# Substitutions in a minibinder against a tetratricopeptide repeat protein

The starting design is a 91-residue minibinder that lays its second and third helices against a largely helical surface of its target, a tetratricopeptide repeat protein.

Target sequence: MLSQILTQNPNDAFARYGLAMEYVSQKRIDEGLAEFDRLIELVPDYVPAYQMSAQTLVAAGRTEDAVARLHLGIATANRTGNQHALAEMEALREDLTA

Starting binder: SIALERAVKRFISALLKASSMTPDEKFKLAMQLHSRLAPVGMSPEVEDLLDRGMVLLFLPGDDSIFDEGDVGDESQEEIEELMEEAVAAAQ

In silico complex, binder last:
Amino acid sequence: MLSQILTQNPNDAFARYGLAMEYVSQKRIDEGLAEFDRLIELVPDYVPAYQMSAQTLVAAGRTEDAVARLHLGIATANRTGNQHALAEMEALREDLTA
Amino acid sequence: SIALERAVKRFISALLKASSMTPDEKFKLAMQLHSRLAPVGMSPEVEDLLDRGMVLLFLPGDDSIFDEGDVGDESQEEIEELMEEAVAAAQ
């Protein structure tokens, strides 16, 4: 299903986000992170990509990479007016840098 | 669009509460709804609901906007009926 959707609409942010999360659920962390990177490249204002890739980086023990991703995500949420995601990412960043 | 927003909220609320489905199964139903709504156009509000629901399927977070009192731990078949209601509301 996901590959067929992306074949027909390769810039579908929701579908690519789902592909990334499917890789993560299978413990294929590097592949999931690569799809998040691709999603951010294709749709840089898609805030969920920053939230989920940062959390994936935390789970993989890559805390400095997660903080860097959160800085980008926070700036993006500010720019797009996404107050809910902004608050969630700021809380995570605070936890990681305490 | 209010009717569509409510139908989508009910669908996502049921997915979040479903105990009989894995996150992967819930995600696939969410993708089905997205694919059916995309051709008719989604408002920014409906897109935001789907995006936030997808995050909540995999990460804990504030789910208060999906706290619909009339949906509980529904079966997959009942959730598919909620999907049909949302698609109908989009038309």

The binder's M31, H34, L50 and M54 gather around the target's F14, while its V55, F58 and L59 cover the target's M21 and M52. All structures and outcomes here are computed predictions, untested by experiment. Each candidate is built on and compared with the baseline, the best design so far.

## F27I

The binder's F27, in helix 2, rests against the target's L2 and G18. What happens when isoleucine replaces it?

Predicted affinity is about the same, and the baseline stays. I27 meets the target's G18, M21 and E22, suggesting that an aromatic ring is dispensable here.

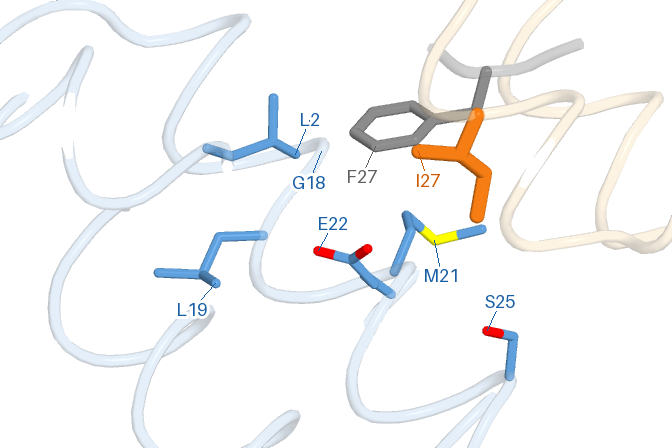
F27I, with the old side chain gray, the new one orange and target residues, including L2, G18, M21 and E22, blue. Throughout, dashed lines are the polar contacts of just the one model drawn; the text counts only contacts that most of the models share.

## F27V+H34Y+D51A

On the binder, F27 touches target L2 and G18, H34 touches target F14, and D51, in helix 3, lies against target Y46 and P48, hydrogen-bonding to Y46. How does changing all three turn out?

Predicted affinity is higher, making this the baseline. V27 meets target M21 and E22, while Y34 adds target I5 and a hydrogen bond to D12. A51 touches target F14 and forms a backbone hydrogen bond with Y17. Removing a charge from largely nonpolar surroundings may help, but no substitution can be credited alone.

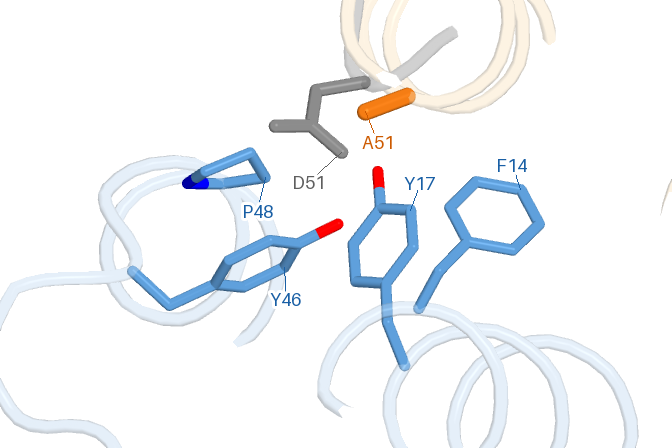
D51A among the target's F14, Y17, Y46 and P48.

## A51M

The binder's A51 sits against the target's F14 and Y17. What does a longer nonpolar side chain do there?

Predicted affinity is far lower, so alanine stays. The candidate has no reliable bound arrangement, perhaps because methionine needs more room than the aromatic rings leave.

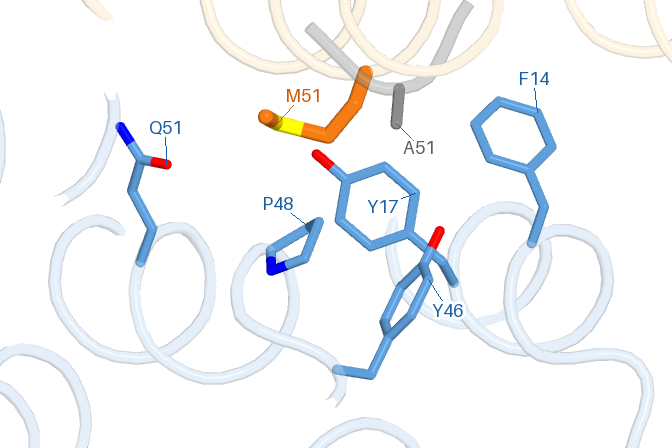
A51M beside the target's F14, Y17, Y46 and P48.

## V27R

The binder's V27 contacts the target's M21 and E22. How does a positively charged arginine fare?

It lowers predicted affinity and is dropped. R27 finds no stable partner, the binder shifts, and hydrogen bonds from its D24 and Y34 to target S25 and D12, respectively, disappear. The position seems to prefer nonpolar side chains despite the nearby acid.

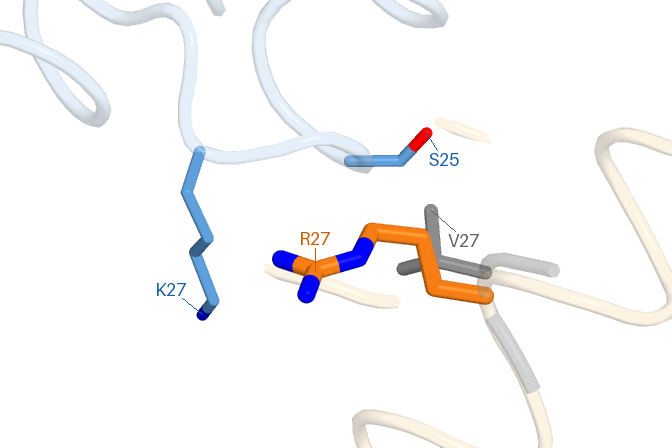
V27R near the target's S25 and K27, with the old binder overlaid on the new pose.

## P23Y

The binder's P23, in helix 2, only grazes the target's S25. What follows from a tyrosine here?

The candidate has higher predicted affinity and becomes the baseline. Y23 merely brushes target E22, but the binder resettles: V27 moves to target M1 and L2, and M31 regains target A15. The gain may come more from this repositioning than from the ring's own contact.

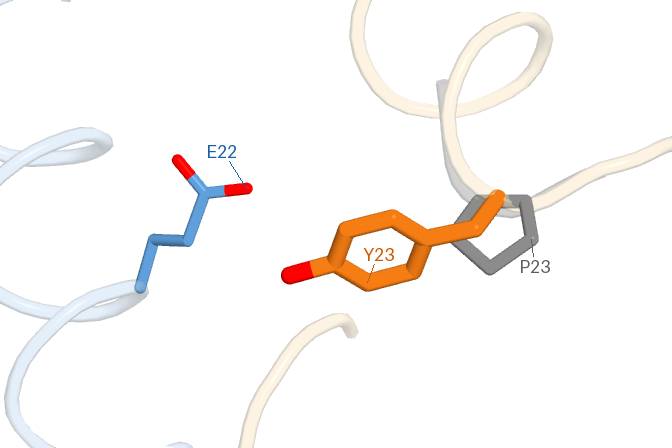
P23Y near the target's E22, with the old binder overlaid on the new pose.

## Y34H

The binder's Y34 now leans on the target's F14 alone. What does restoring histidine do?

Predicted affinity is higher, and H34 is carried forward. It touches the same target residue, so the contacts do not explain the gain. Tyrosine arrived in a favorable group of substitutions, yet histidine does better in this setting.

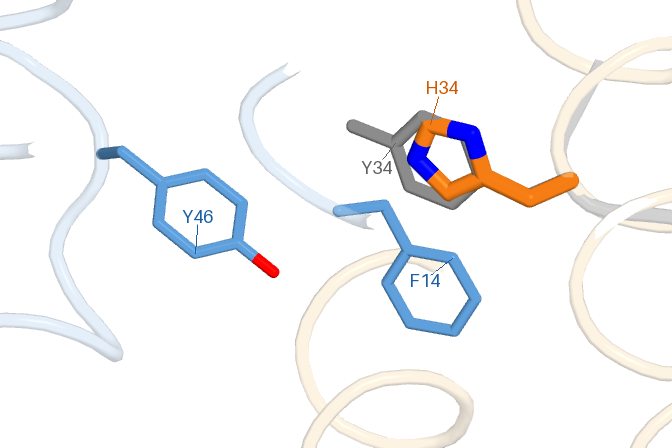
Y34H beside the target's F14 and Y46.

## D24M+A51M+F58W

The binder's D24 skims target M1, its A51 sits against target Y17 and P48, and its F58 covers target G18, M21 and E22. What if all three grow?

Predicted affinity is far lower, and the baseline holds. No dependable placement emerges for the binder. A51M is a plausible cause, having done similar damage alone, though the other substitutions may contribute.

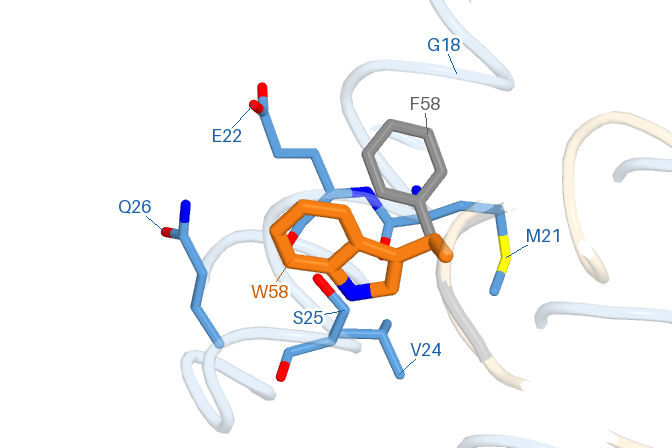
F58W near the target's G18, M21, E22 and S25, with the candidate overlaid on the earlier pose.

## L50W

The binder's L50, in helix 3, adjoins the target's F14. How does tryptophan compare?

The result is far lower predicted affinity, so leucine remains. The binder cannot be placed with confidence; the bulky double ring probably crowds the cluster around target F14.

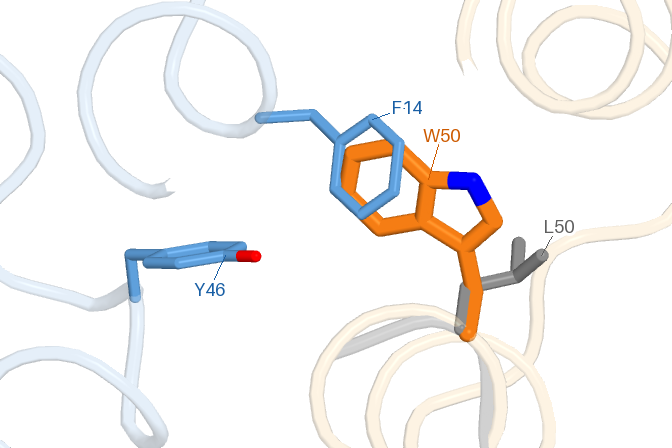
L50W near the target's F14 and Y46, with the candidate overlaid on the earlier pose.

## E47D

The binder's E47, in helix 3, lies along the target's Y46. Does shortening it while keeping its charge matter?

Predicted affinity is lower, and glutamate stays. D47 hardly reaches the target's ring, which suggests that glutamate's extra methylene supplies useful contact.

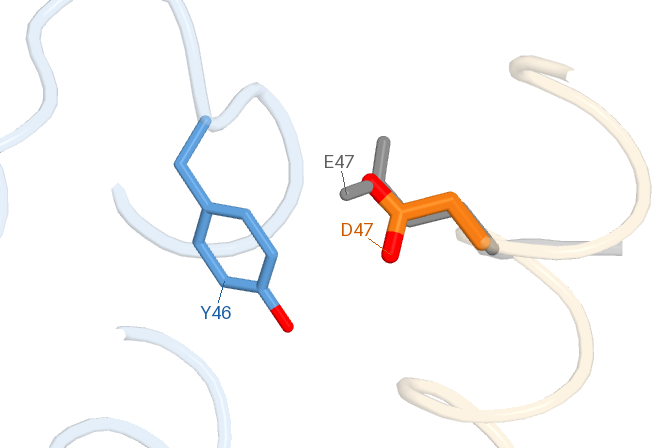
E47D beside the target's Y46.

## A51I

The binder's A51 nestles against the target's Y17 and P48. What does branched isoleucine bring?

It gives far lower predicted affinity and is set aside. I51 touches target F14, Y17 and P48, but the binder's P44, E47 and M54 lose contact with target N82, Y46 and Y17, respectively. Extra bulk here seems to wedge the surfaces apart, consistent with the methionine result.

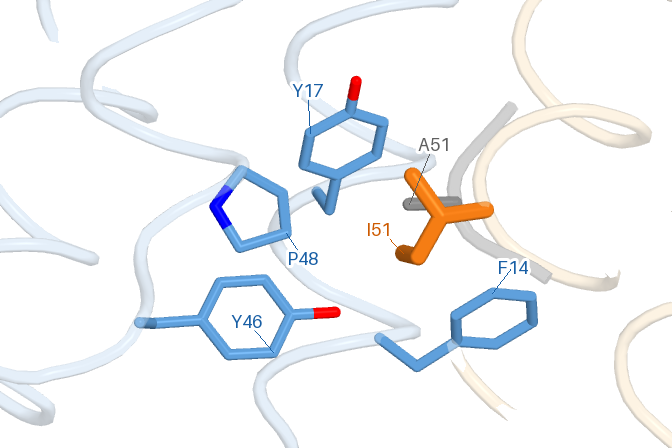
A51I among the target's F14, Y17, Y46 and P48.

## V55P

The binder's V55, in helix 3, meets the target's Y17, M21 and M52. What is the effect of proline?

Predicted affinity is lower, so valine is kept. P55 has the same partners, but despite some new contacts elsewhere, the binder's P44, E47 and L59 each lose one. Proline lacks a backbone amide hydrogen and may distort the helix.

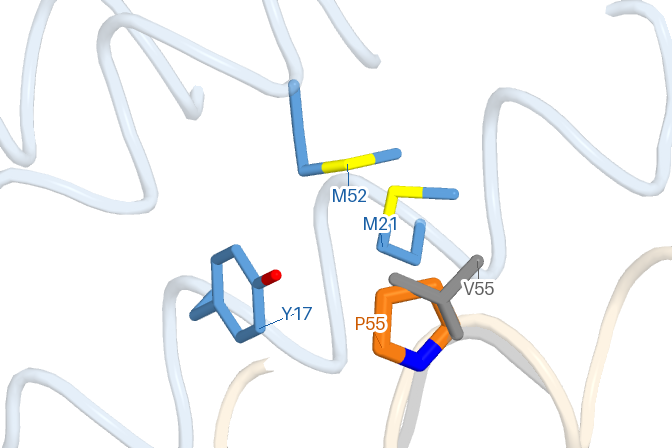
V55P against the target's Y17, M21 and M52.

## H34R

The binder's H34 rests on the target's F14. How does arginine do in its place?

With lower predicted affinity, this candidate leaves the baseline unchanged. R34 still touches target F14, and binder R52 even gains a hydrogen bond to target H84, so the contacts leave the decline unexplained.

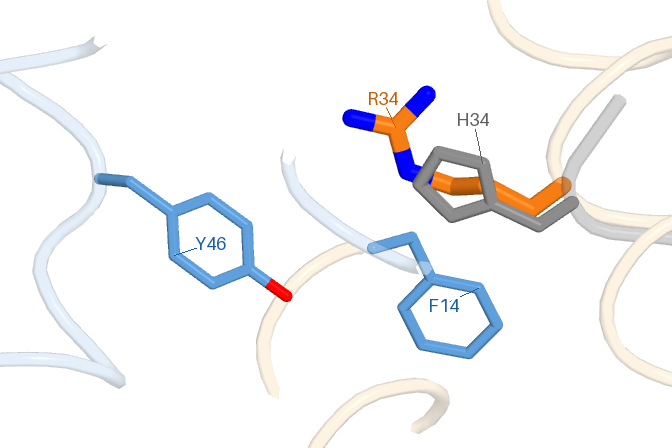
H34R beside the target's F14 and Y46.

## P44Y

The binder's P44, in helix 3, touches N82 in a target loop. What happens with tyrosine there?

Predicted affinity is far lower, and the substitution is discarded. Y44 keeps that contact and adds a hydrogen bond to target N82. The contacts show no clear cause, though the large ring may fit poorly beside the loop.

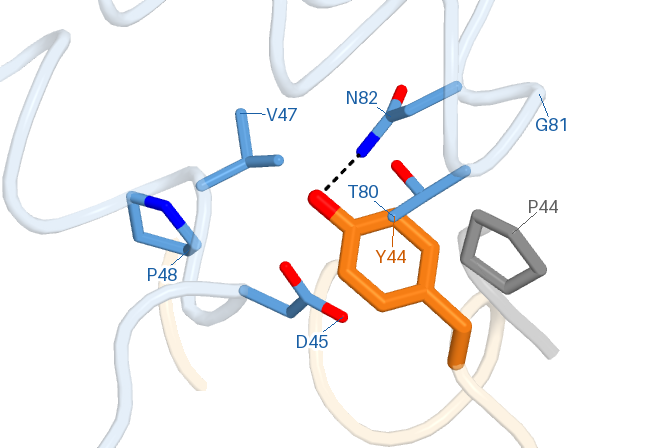
P44Y near the target's P48, T80, G81 and N82.

## P44N

What if the binder's P44, still against the target's N82, becomes asparagine?

Higher predicted affinity makes this the baseline. N44 stays against target N82 and hydrogen-bonds to the backbone of target T80, while binder D48 gains a hydrogen bond to target N82. A compact amide appears to match the loop's polar groups without tyrosine's bulk.

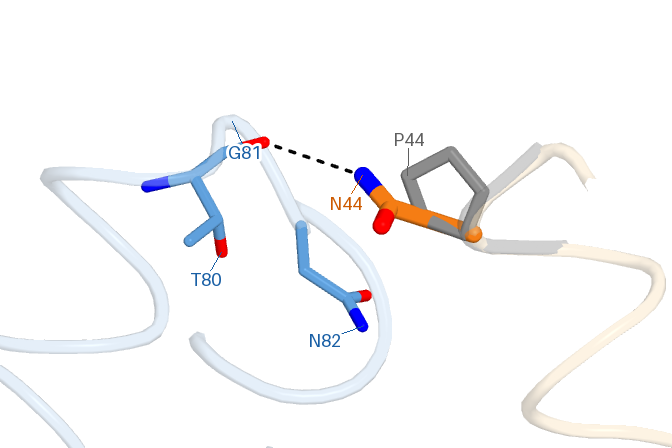
P44N beside the target's T80, G81 and N82.

## H34Y+M54N+F58H

The binder's H34 touches target F14, its M54 spans target F14, Y17 and G18, and its F58 covers target G18, M21 and E22. How do these substitutions fare together?

Predicted affinity is far lower, and none is kept. The prediction settles on no trustworthy complex. Making positions 54 and 58 more polar may weaken the hydrophobic center, but the individual effects cannot be separated.

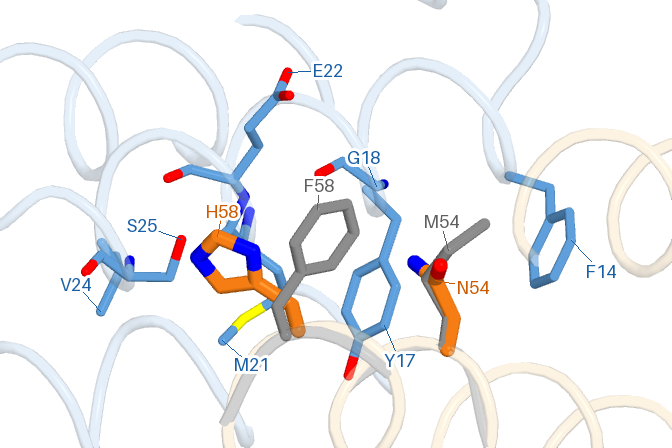
M54N+F58H near the target's F14, Y17, G18 and M21, with the candidate overlaid on the earlier pose.

## M31H

The binder's M31, in helix 2, contacts the target's L2, F14 and A15. What does histidine change?

Predicted affinity is higher, and H31 joins the baseline. It touches target I5 and A15 and hydrogen-bonds to target D12, while binder A30 closes onto target F14. Histidine probably suits this spot by offering both a flat contact surface and a partner for the acid.

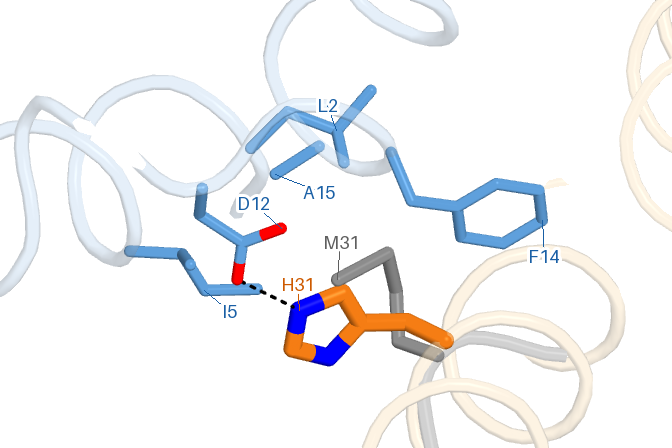
M31H among the target's L2, I5, D12, F14 and A15.

## K28I+A30E+F58S

The binder's K28 grazes target M1, its A30 touches target F14, and its F58 covers target G18, M21, E22 and S25. What comes of replacing all three?

Predicted affinity is essentially unchanged, so the baseline stands. I28 rests on target M1, E30 keeps target F14, and S58 retains only target M21. New contacts, including a hydrogen bond from binder E47 to target Y46, may offset the lost ring.

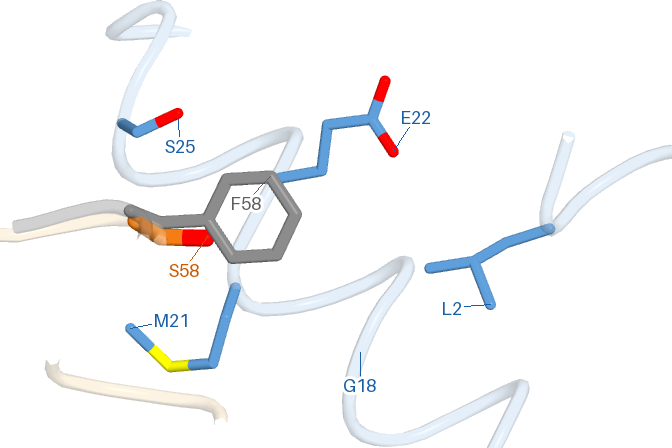
F58S near the target's G18, M21, E22 and S25.

## What this target wants from a binder

The best design carries P23Y+F27V+M31H+P44N+D51A. Its interface is confidently modelled, and its predicted affinity is far higher than that of the start.

Final binder: SIALERAVKRFISALLKASSMTYDEKVKLAHQLHSRLAPVGMSNEVEDLLARGMVLLFLPGDDSIFDEGDVGDESQEEIEELMEEAVAAAQ

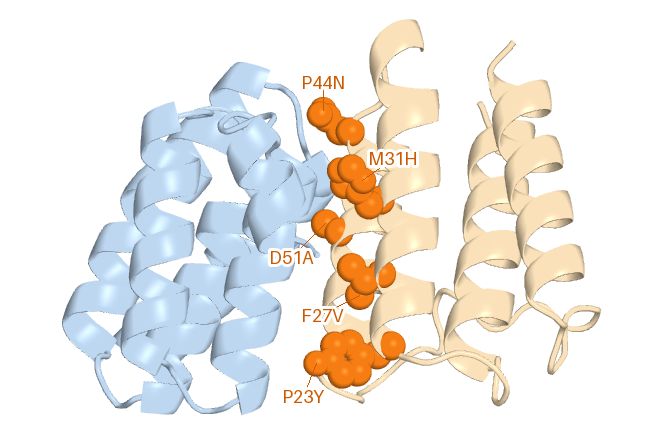
The final complex, with the target pale blue, the binder pale orange and side chains that differ from the start as orange spheres.

The predictions favor a close nonpolar fit over the target's F14, Y17 and M21. The binder's helix 3 supplies it through leucine at 50, a small alanine at 51 and valine at 55. Its M54 and F58 also make broad contact, although neither is tested alone and F58 can give way to serine in one combination.

On the binder's helix 2, the predictions favor tyrosine at 23, which ends up hydrogen-bonded to target E22, a nonpolar residue at 27, and histidines at 31 and 34, facing target D12 and F14. Along the polar edge, they favor asparagine at 44 for the target's T80 backbone and glutamate at 47 to reach target Y46. The binder's D48 adds a hydrogen bond to target N82, and its R52 a salt bridge to target E88.

The binder changes to avoid, on these predictions, are added bulk at 50 or 51, tyrosine at 44, arginine at 27 or 34, a shorter acid at 47 and proline at 55.